# Minibinder design against riboflavin synthase

The binder covers a partly helical, partly looped surface of riboflavin synthase from Methanothermobacter thermautotrophicus, where hydrophobic side chains lie among charged ones. It is a 65-residue minibinder with two helices. All structures, and the effect of each sequence change, are computed predictions rather than measurements.

Target sequence: MIKVGICDTTFARYDMGGAAIDELKKHTAGIKIIRRTVPGIKDLPVACKKLIEEEGCEMVMALGMPGPEEKDKVCAHEASTGLIQAQLMTNTHILEVFVHEDEEDDPEELKVLADNRAREHAQNLIMMLFKPDRLTREAGMGLREGKPDAGPL

Starting binder: QNYKSDEEMEKILAAYFDALFELRSVKRQEKRAKRSGKYTKKAKKAFKKEIRRLKKELKKLKALQ

The binder's first helix makes most of the starting contacts, running from target His27 across the Gln123 to Arg134 stretch to the loop around Asp149. Replacements are always in the binder, and the starting design is the first lead.

## Trial 1: Leu13Met + Tyr16Phe + Phe21Leu + Arg28Met

Leu13 grazes target Thr28, Tyr16 hydrogen-bonds to target His27, Phe21 rests on the target's Ile126/Met127 patch, and Arg28 pairs with target Asp149. Computed binding drops sharply. No reliable pose emerges, perhaps because a hydroxyl, a ring and a charge disappear together.

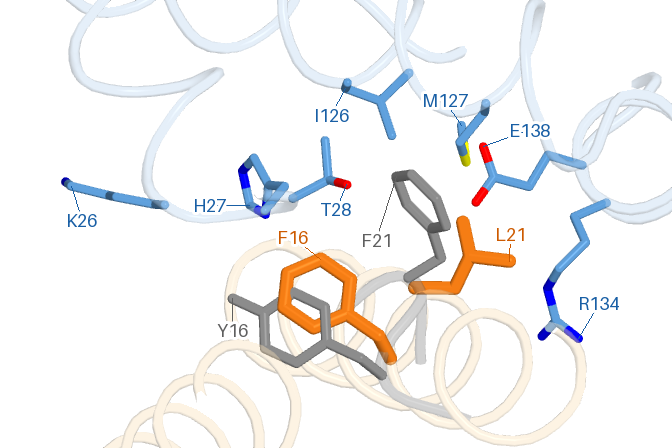
Phe21Leu and Tyr16Phe near target His27, Ile126 and Met127, with old side chains gray, new ones orange and target residues blue. The close-ups each come from a single predicted structure, whose polar contacts are dashed; some don't hold up in repeat predictions, and the text doesn't count them.

## Trial 2: Leu13Tyr + Leu20Ile + Arg35Glu + Lys62His

Leu13 brushes target Thr28 and Leu20 leans on target His27, while Arg35 and Lys62 hydrogen-bond to the target backbone at Asp149 and Lys26. Computed binding goes far down. The binder's placement is uncertain, though Glu35 could be repelled by Asp149.

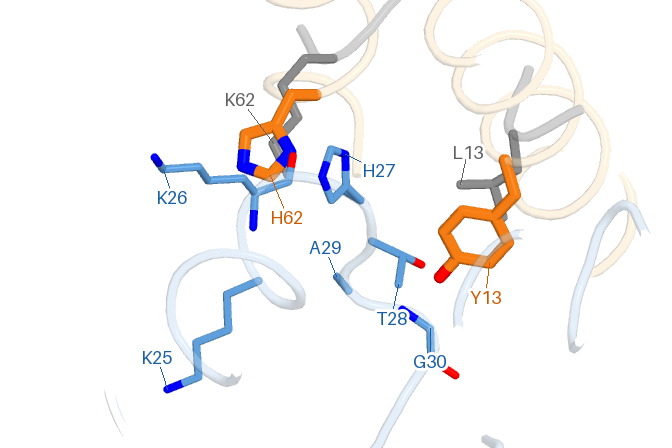
Lys62His and Leu13Tyr near target Lys26, His27 and Thr28.

## Trial 3: Ala14Ile

Ala14 only just reaches target Lys131. This single replacement sends computed binding steeply down. No dependable pose remains, suggesting too little room for a bulky, branched side chain.

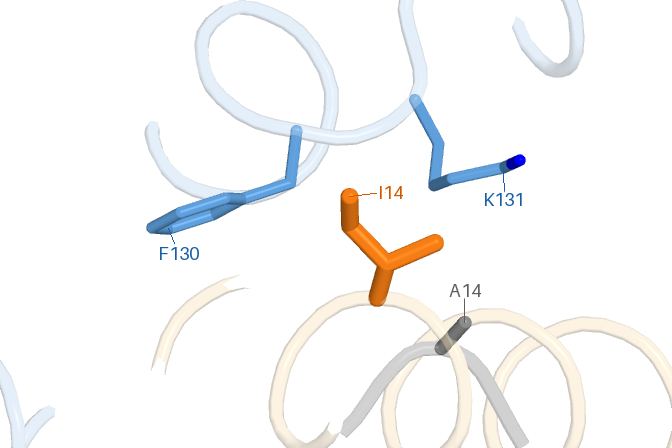
Ala14Ile beside target Phe130 and Lys131.

## Trial 4: Phe21Glu + Arg24Thr + Arg28Asn + Arg35Tyr

Phe21 covers target Ile126 and Met127, and the arginines bond to target Asn124, Arg144 and Asp149. Computed binding falls a long way. The model cannot place the binder with confidence, and a charge on the hydrophobic patch is one plausible cause.

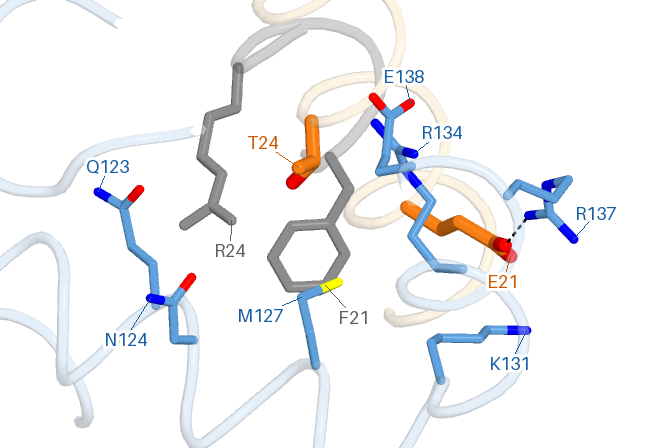
Phe21Glu and Arg24Thr near target Asn124, Met127 and Arg134.

## Trial 5: Lys4Leu + Ala14Asn + Ser25Asp + Arg28Tyr

Lys4 has no lasting contact, Ala14 grazes target Lys131, Ser25 skims target Arg134 and Glu138, and Arg28 pairs with target Asp149. The result is a large fall in computed binding. Asn14 hydrogen-bonds to Lys131, and Asp25 pairs with Arg134 but sits near the like-charged Glu138. That repulsion and the salt bridge lost with Tyr28 may outweigh the gains.

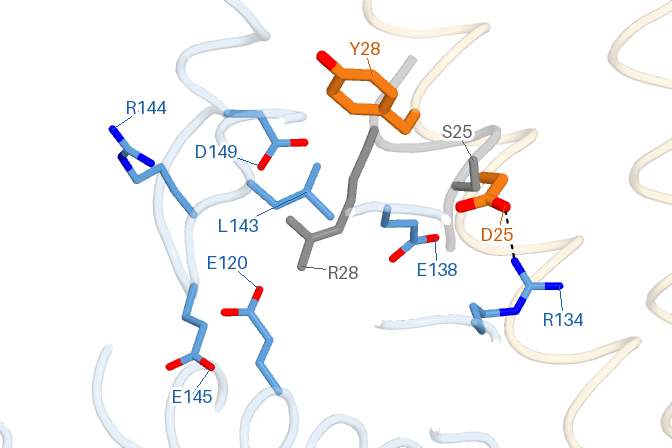
Arg28Tyr and Ser25Asp near target Arg134, Glu138 and Asp149.

## Trial 6: Arg24Glu + Ser25Asn + Arg28Lys + Gln65Pro

Arg24 bonds to target Asn124 and Arg28 to target Arg144 and Asp149, while Ser25 and Gln65 touch the target only lightly. Computed binding goes down heavily. Without a trustworthy pose, the charge reversal at position 24 is only a suspect.

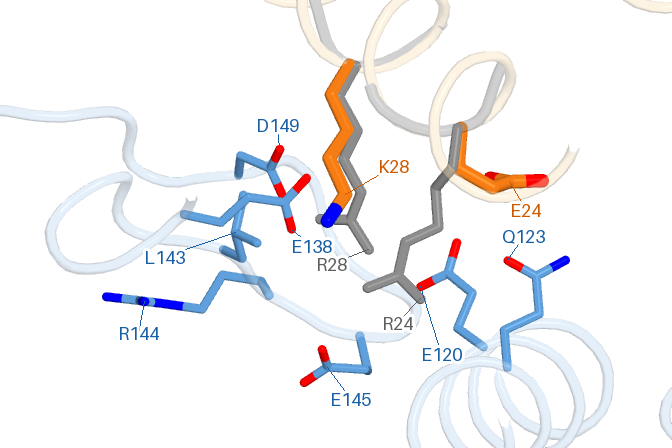
Arg28Lys and Arg24Glu, overlaid on the earlier design's pose, near target Glu120, Gln123 and Asp149.

## Trial 7: Ala14Ser

Ala14 sits at the edge of target Lys131. Computed binding goes up, and this variant becomes the current lead. Ser14 hydrogen-bonds to Lys131, probably helping because it adds a polar group with little bulk. Binder Arg24 and Arg32 gain contact with target Gln123 and Gly151, while binder Arg28 leaves target Leu143.

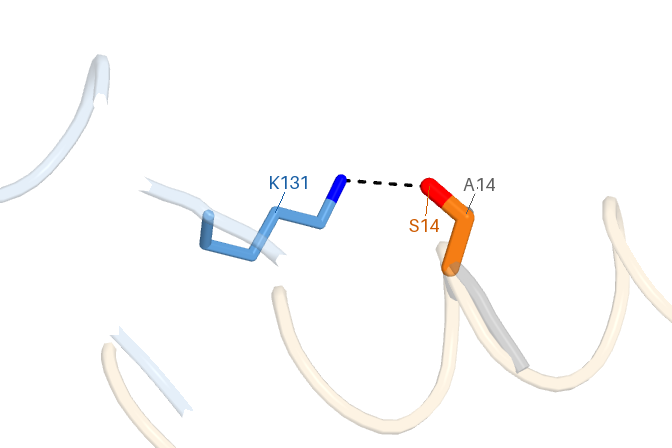
Ala14Ser beside target Lys131.

## Trial 8: Leu13Gln + Phe17Leu + Lys60Arg + Lys62His

In the current lead, Leu13 and Lys60 have no stable target contact. Phe17 lies against target His27, Ile126, Phe130 and Lys131, and Lys62 bonds to the backbone of target Lys26. Computed binding rises, so all four replacements carry forward. Leu17 keeps the ring's partners except His27, and the other three make no lasting contact. The contacts do not explain the gain.

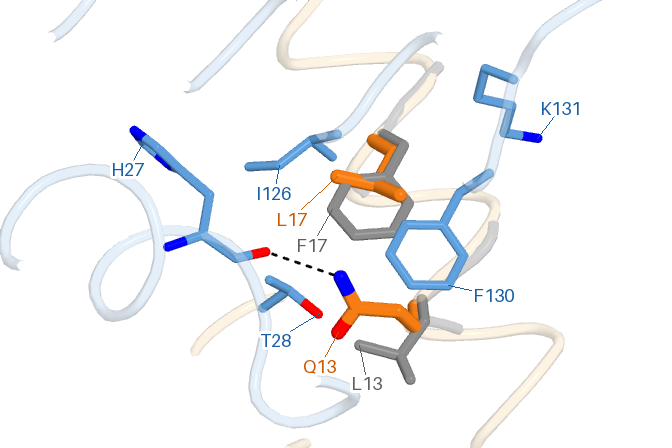
Phe17Leu and Leu13Gln near target His27, Ile126 and Phe130.

## Trial 9: Leu17Val + Phe21Trp + Glu22Arg + Arg35Gln

Leu17 and Phe21 share target Ile126, Glu22 pairs with target Arg134, and Arg35 holds target Pro148 and Asp149. Down goes computed binding, by a wide margin. Val17 stays on the patch, but Trp21 trades Ile126 for target Arg137 and Glu138. Arg22 loses the salt bridge and Gln35 hardly reaches the loop, so several weakened contacts likely add up.

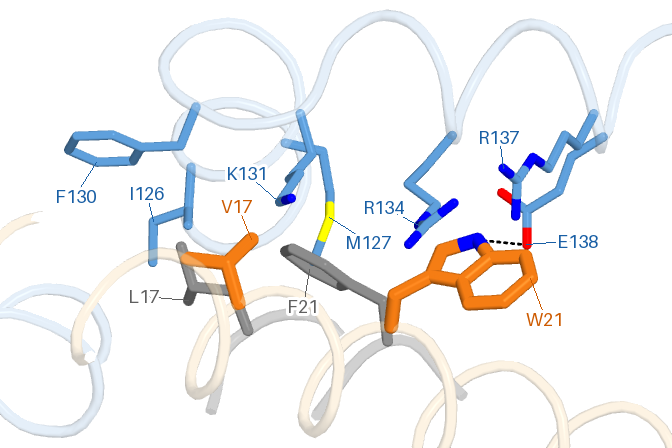
Phe21Trp and Leu17Val near target Ile126, Met127 and Glu138.

## Trial 10: Arg28Tyr

Arg28 forms a salt bridge with target Asp149 and a hydrogen bond to the backbone of target Arg144. Computed binding goes down. Tyr28 lies against target Leu143 and Asp149 but makes neither bond, so packing apparently cannot substitute for them.

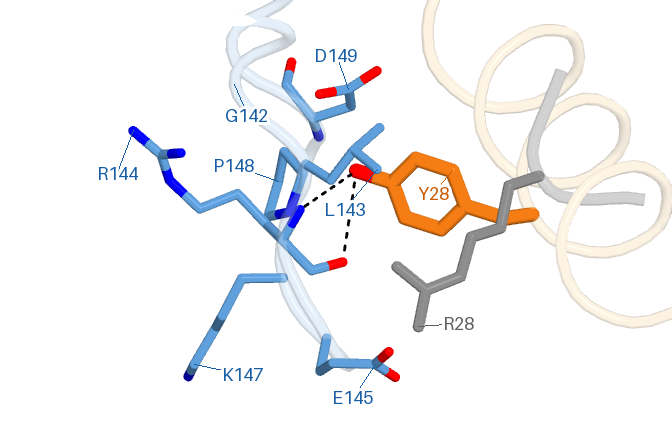
Arg28Tyr near target Leu143, Arg144 and Asp149.

## Trial 11: Gln13Phe + Phe21Leu + Glu22Lys + Arg32Ile

Gln13 has no regular partner, Phe21 spans the hydrophobic patch, Glu22 pairs with target Arg134, and Arg32 touches target Pro152. Computed binding declines steeply. Phe13 reaches target Thr28 and Phe130, but Leu21 retains only Arg134, and Lys22 and Ile32 lose contact. The new packing at the edge seems unable to offset these losses.

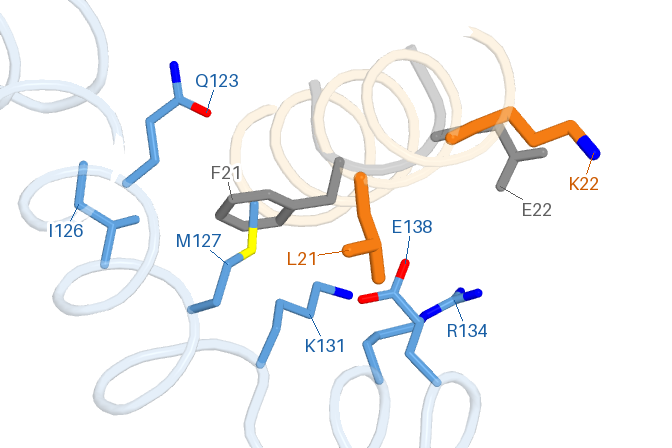
Phe21Leu and Glu22Lys near target Ile126, Met127 and Arg134.

## Trial 12: Glu22Asp

Glu22 makes a salt bridge with target Arg134. Computed binding holds roughly steady, and the current lead stays. Asp22 keeps the bridge and binder Asp18 joins in, although binder Phe21 loses its backbone bond to Arg134. Charge seems to matter more than length here.

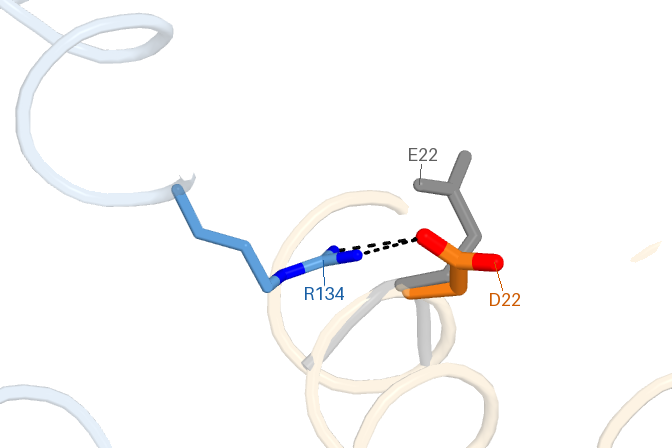
Glu22Asp beside target Arg134.

## Trial 13: Asp18Gln + Leu20Pro + Arg28Gln + Arg35Lys

Asp18 pairs with target Lys131, Leu20 touches target His27, and both arginines engage target Asp149. A large drop in computed binding follows. No convincing pose is found; two salt bridges are removed, and proline may distort the helix.

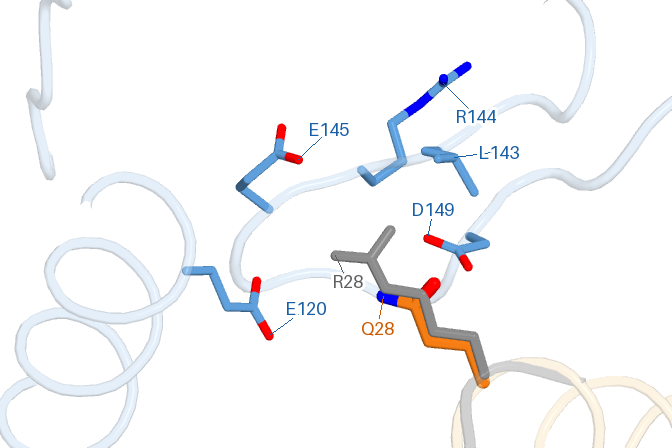
Arg28Gln, overlaid on the earlier design's pose, near target Arg144 and Asp149.

## Trial 14: Tyr3Gly

Tyr3 sits in a binder loop with no sustained target contact. Computed binding is essentially unchanged, so the current lead is kept. Gly3 also makes no lasting contact, as expected away from the interface.

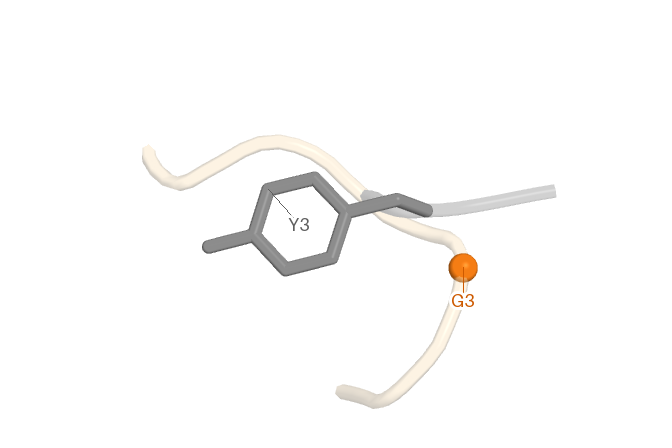
Tyr3Gly, with no target residue close enough to draw.

## Trial 15: Asp18Tyr

Asp18 forms a salt bridge with target Lys131. With this replacement alone, computed binding plunges. The pose becomes unreliable, likely from the lost charge, the added bulk or both.

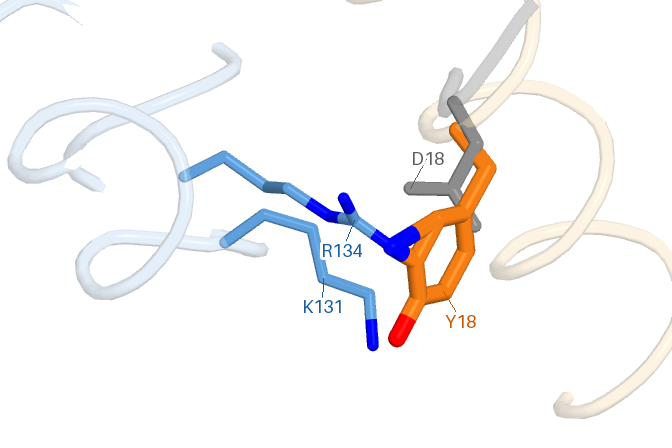
Asp18Tyr near target Lys131 and Arg134.

## Trial 16: Gln13Ser + Tyr16Met + Leu20Tyr + Phe21Asn

Gln13 lacks a steady partner, Tyr16 and Leu20 meet target His27, and Phe21 covers target Ile126 and Met127. Computed binding ends up far lower. The binder has no clear placement, possibly because polar Asn21 suits that patch poorly.

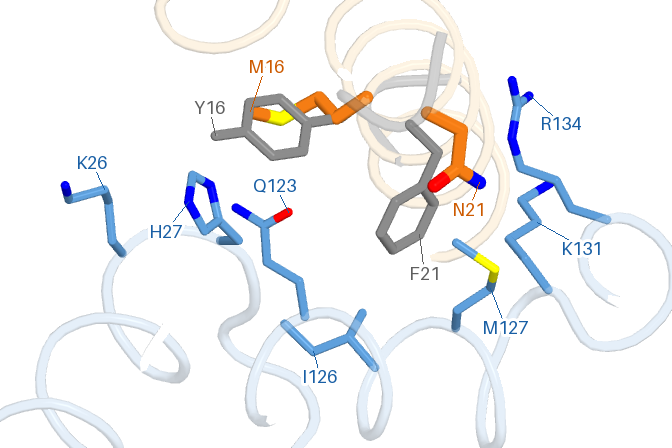
Phe21Asn and Tyr16Met, overlaid on the earlier design's pose, near target His27, Ile126 and Met127.

## Trial 17: Tyr16Phe + Leu20Val + Phe21Tyr + Arg24Asn

Tyr16 and Leu20 contact target His27, Phe21 occupies the hydrophobic patch, and Arg24 hydrogen-bonds to target Gln123 and Asn124. Computed binding sinks markedly. No firm pose is available, but losing Tyr16's hydroxyl and Arg24's reach could both contribute.

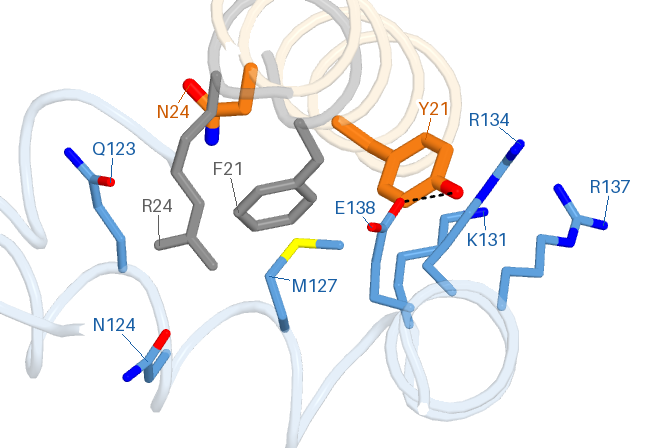
Phe21Tyr and Arg24Asn near target Gln123, Asn124 and Met127.

## Trial 18: Leu20Phe + Ser25Leu + Lys55Glu + Glu57Arg

Leu20 rests on target His27, Ser25 skims target Arg134 and Glu138, and Lys55 and Glu57 have no lasting target contact. Computed binding goes up, making this the current lead. Phe20 spans target His27 and Gln123, Leu25 reaches target Met141, and binder Arg32 gains a bond to the backbone of target Ala150. Glu55 and Arg57 stay off the interface. Broader packing is the likely reason, though no replacement is isolated.

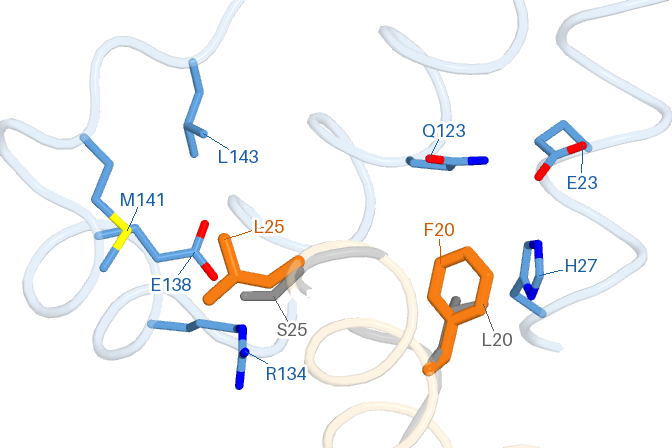
Leu20Phe and Ser25Leu near target His27, Gln123 and Met141.

## What the predictions favor

The best design comes from trial 18 and retains the replacements from trials 7 and 8. Its computed binding is far above the start's, and its interface is predicted with confidence.

Final binder: QNYKSDEEMEKIQSAYLDAFFELRLVKRQEKRAKRSGKYTKKAKKAFKKEIRRLEKRLKRLHALQ

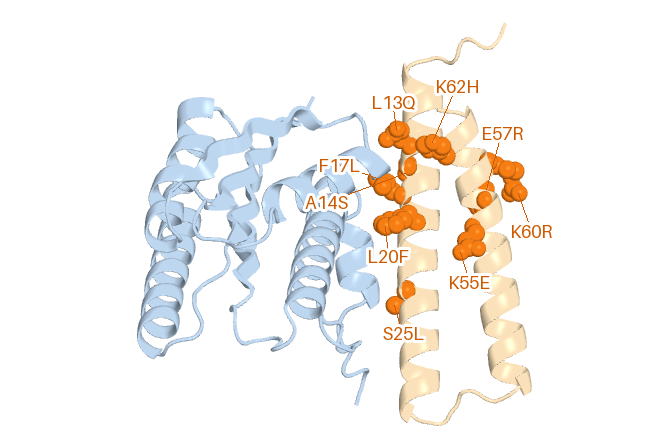
The final complex, with the target pale blue, the binder pale orange and side chains that differ from the start as orange spheres.

The predictions favor a helix with a hydrophobic center: Leu17 and Phe21 on the target's Ile126/Met127/Phe130 patch, Tyr16 and Phe20 at target His27, and Leu25 on target Met141. Every variant replacing Phe21 does much worse, although each also carries other replacements.

Around that center, they favor small, polar Ser14 and acidic Asp18 at target Lys131, and either acid at position 22 for target Arg134. Arg24 bonds to target Gln123 and Asn124, while Arg28, Arg32 and Arg35 hold the target's Arg144 to Gly151 loop, largely through its backbone.

The clearest things to avoid, from single replacements, are a bulky branched side chain at binder position 14 and tyrosine in place of the salt-bridging residues at 18 and 28.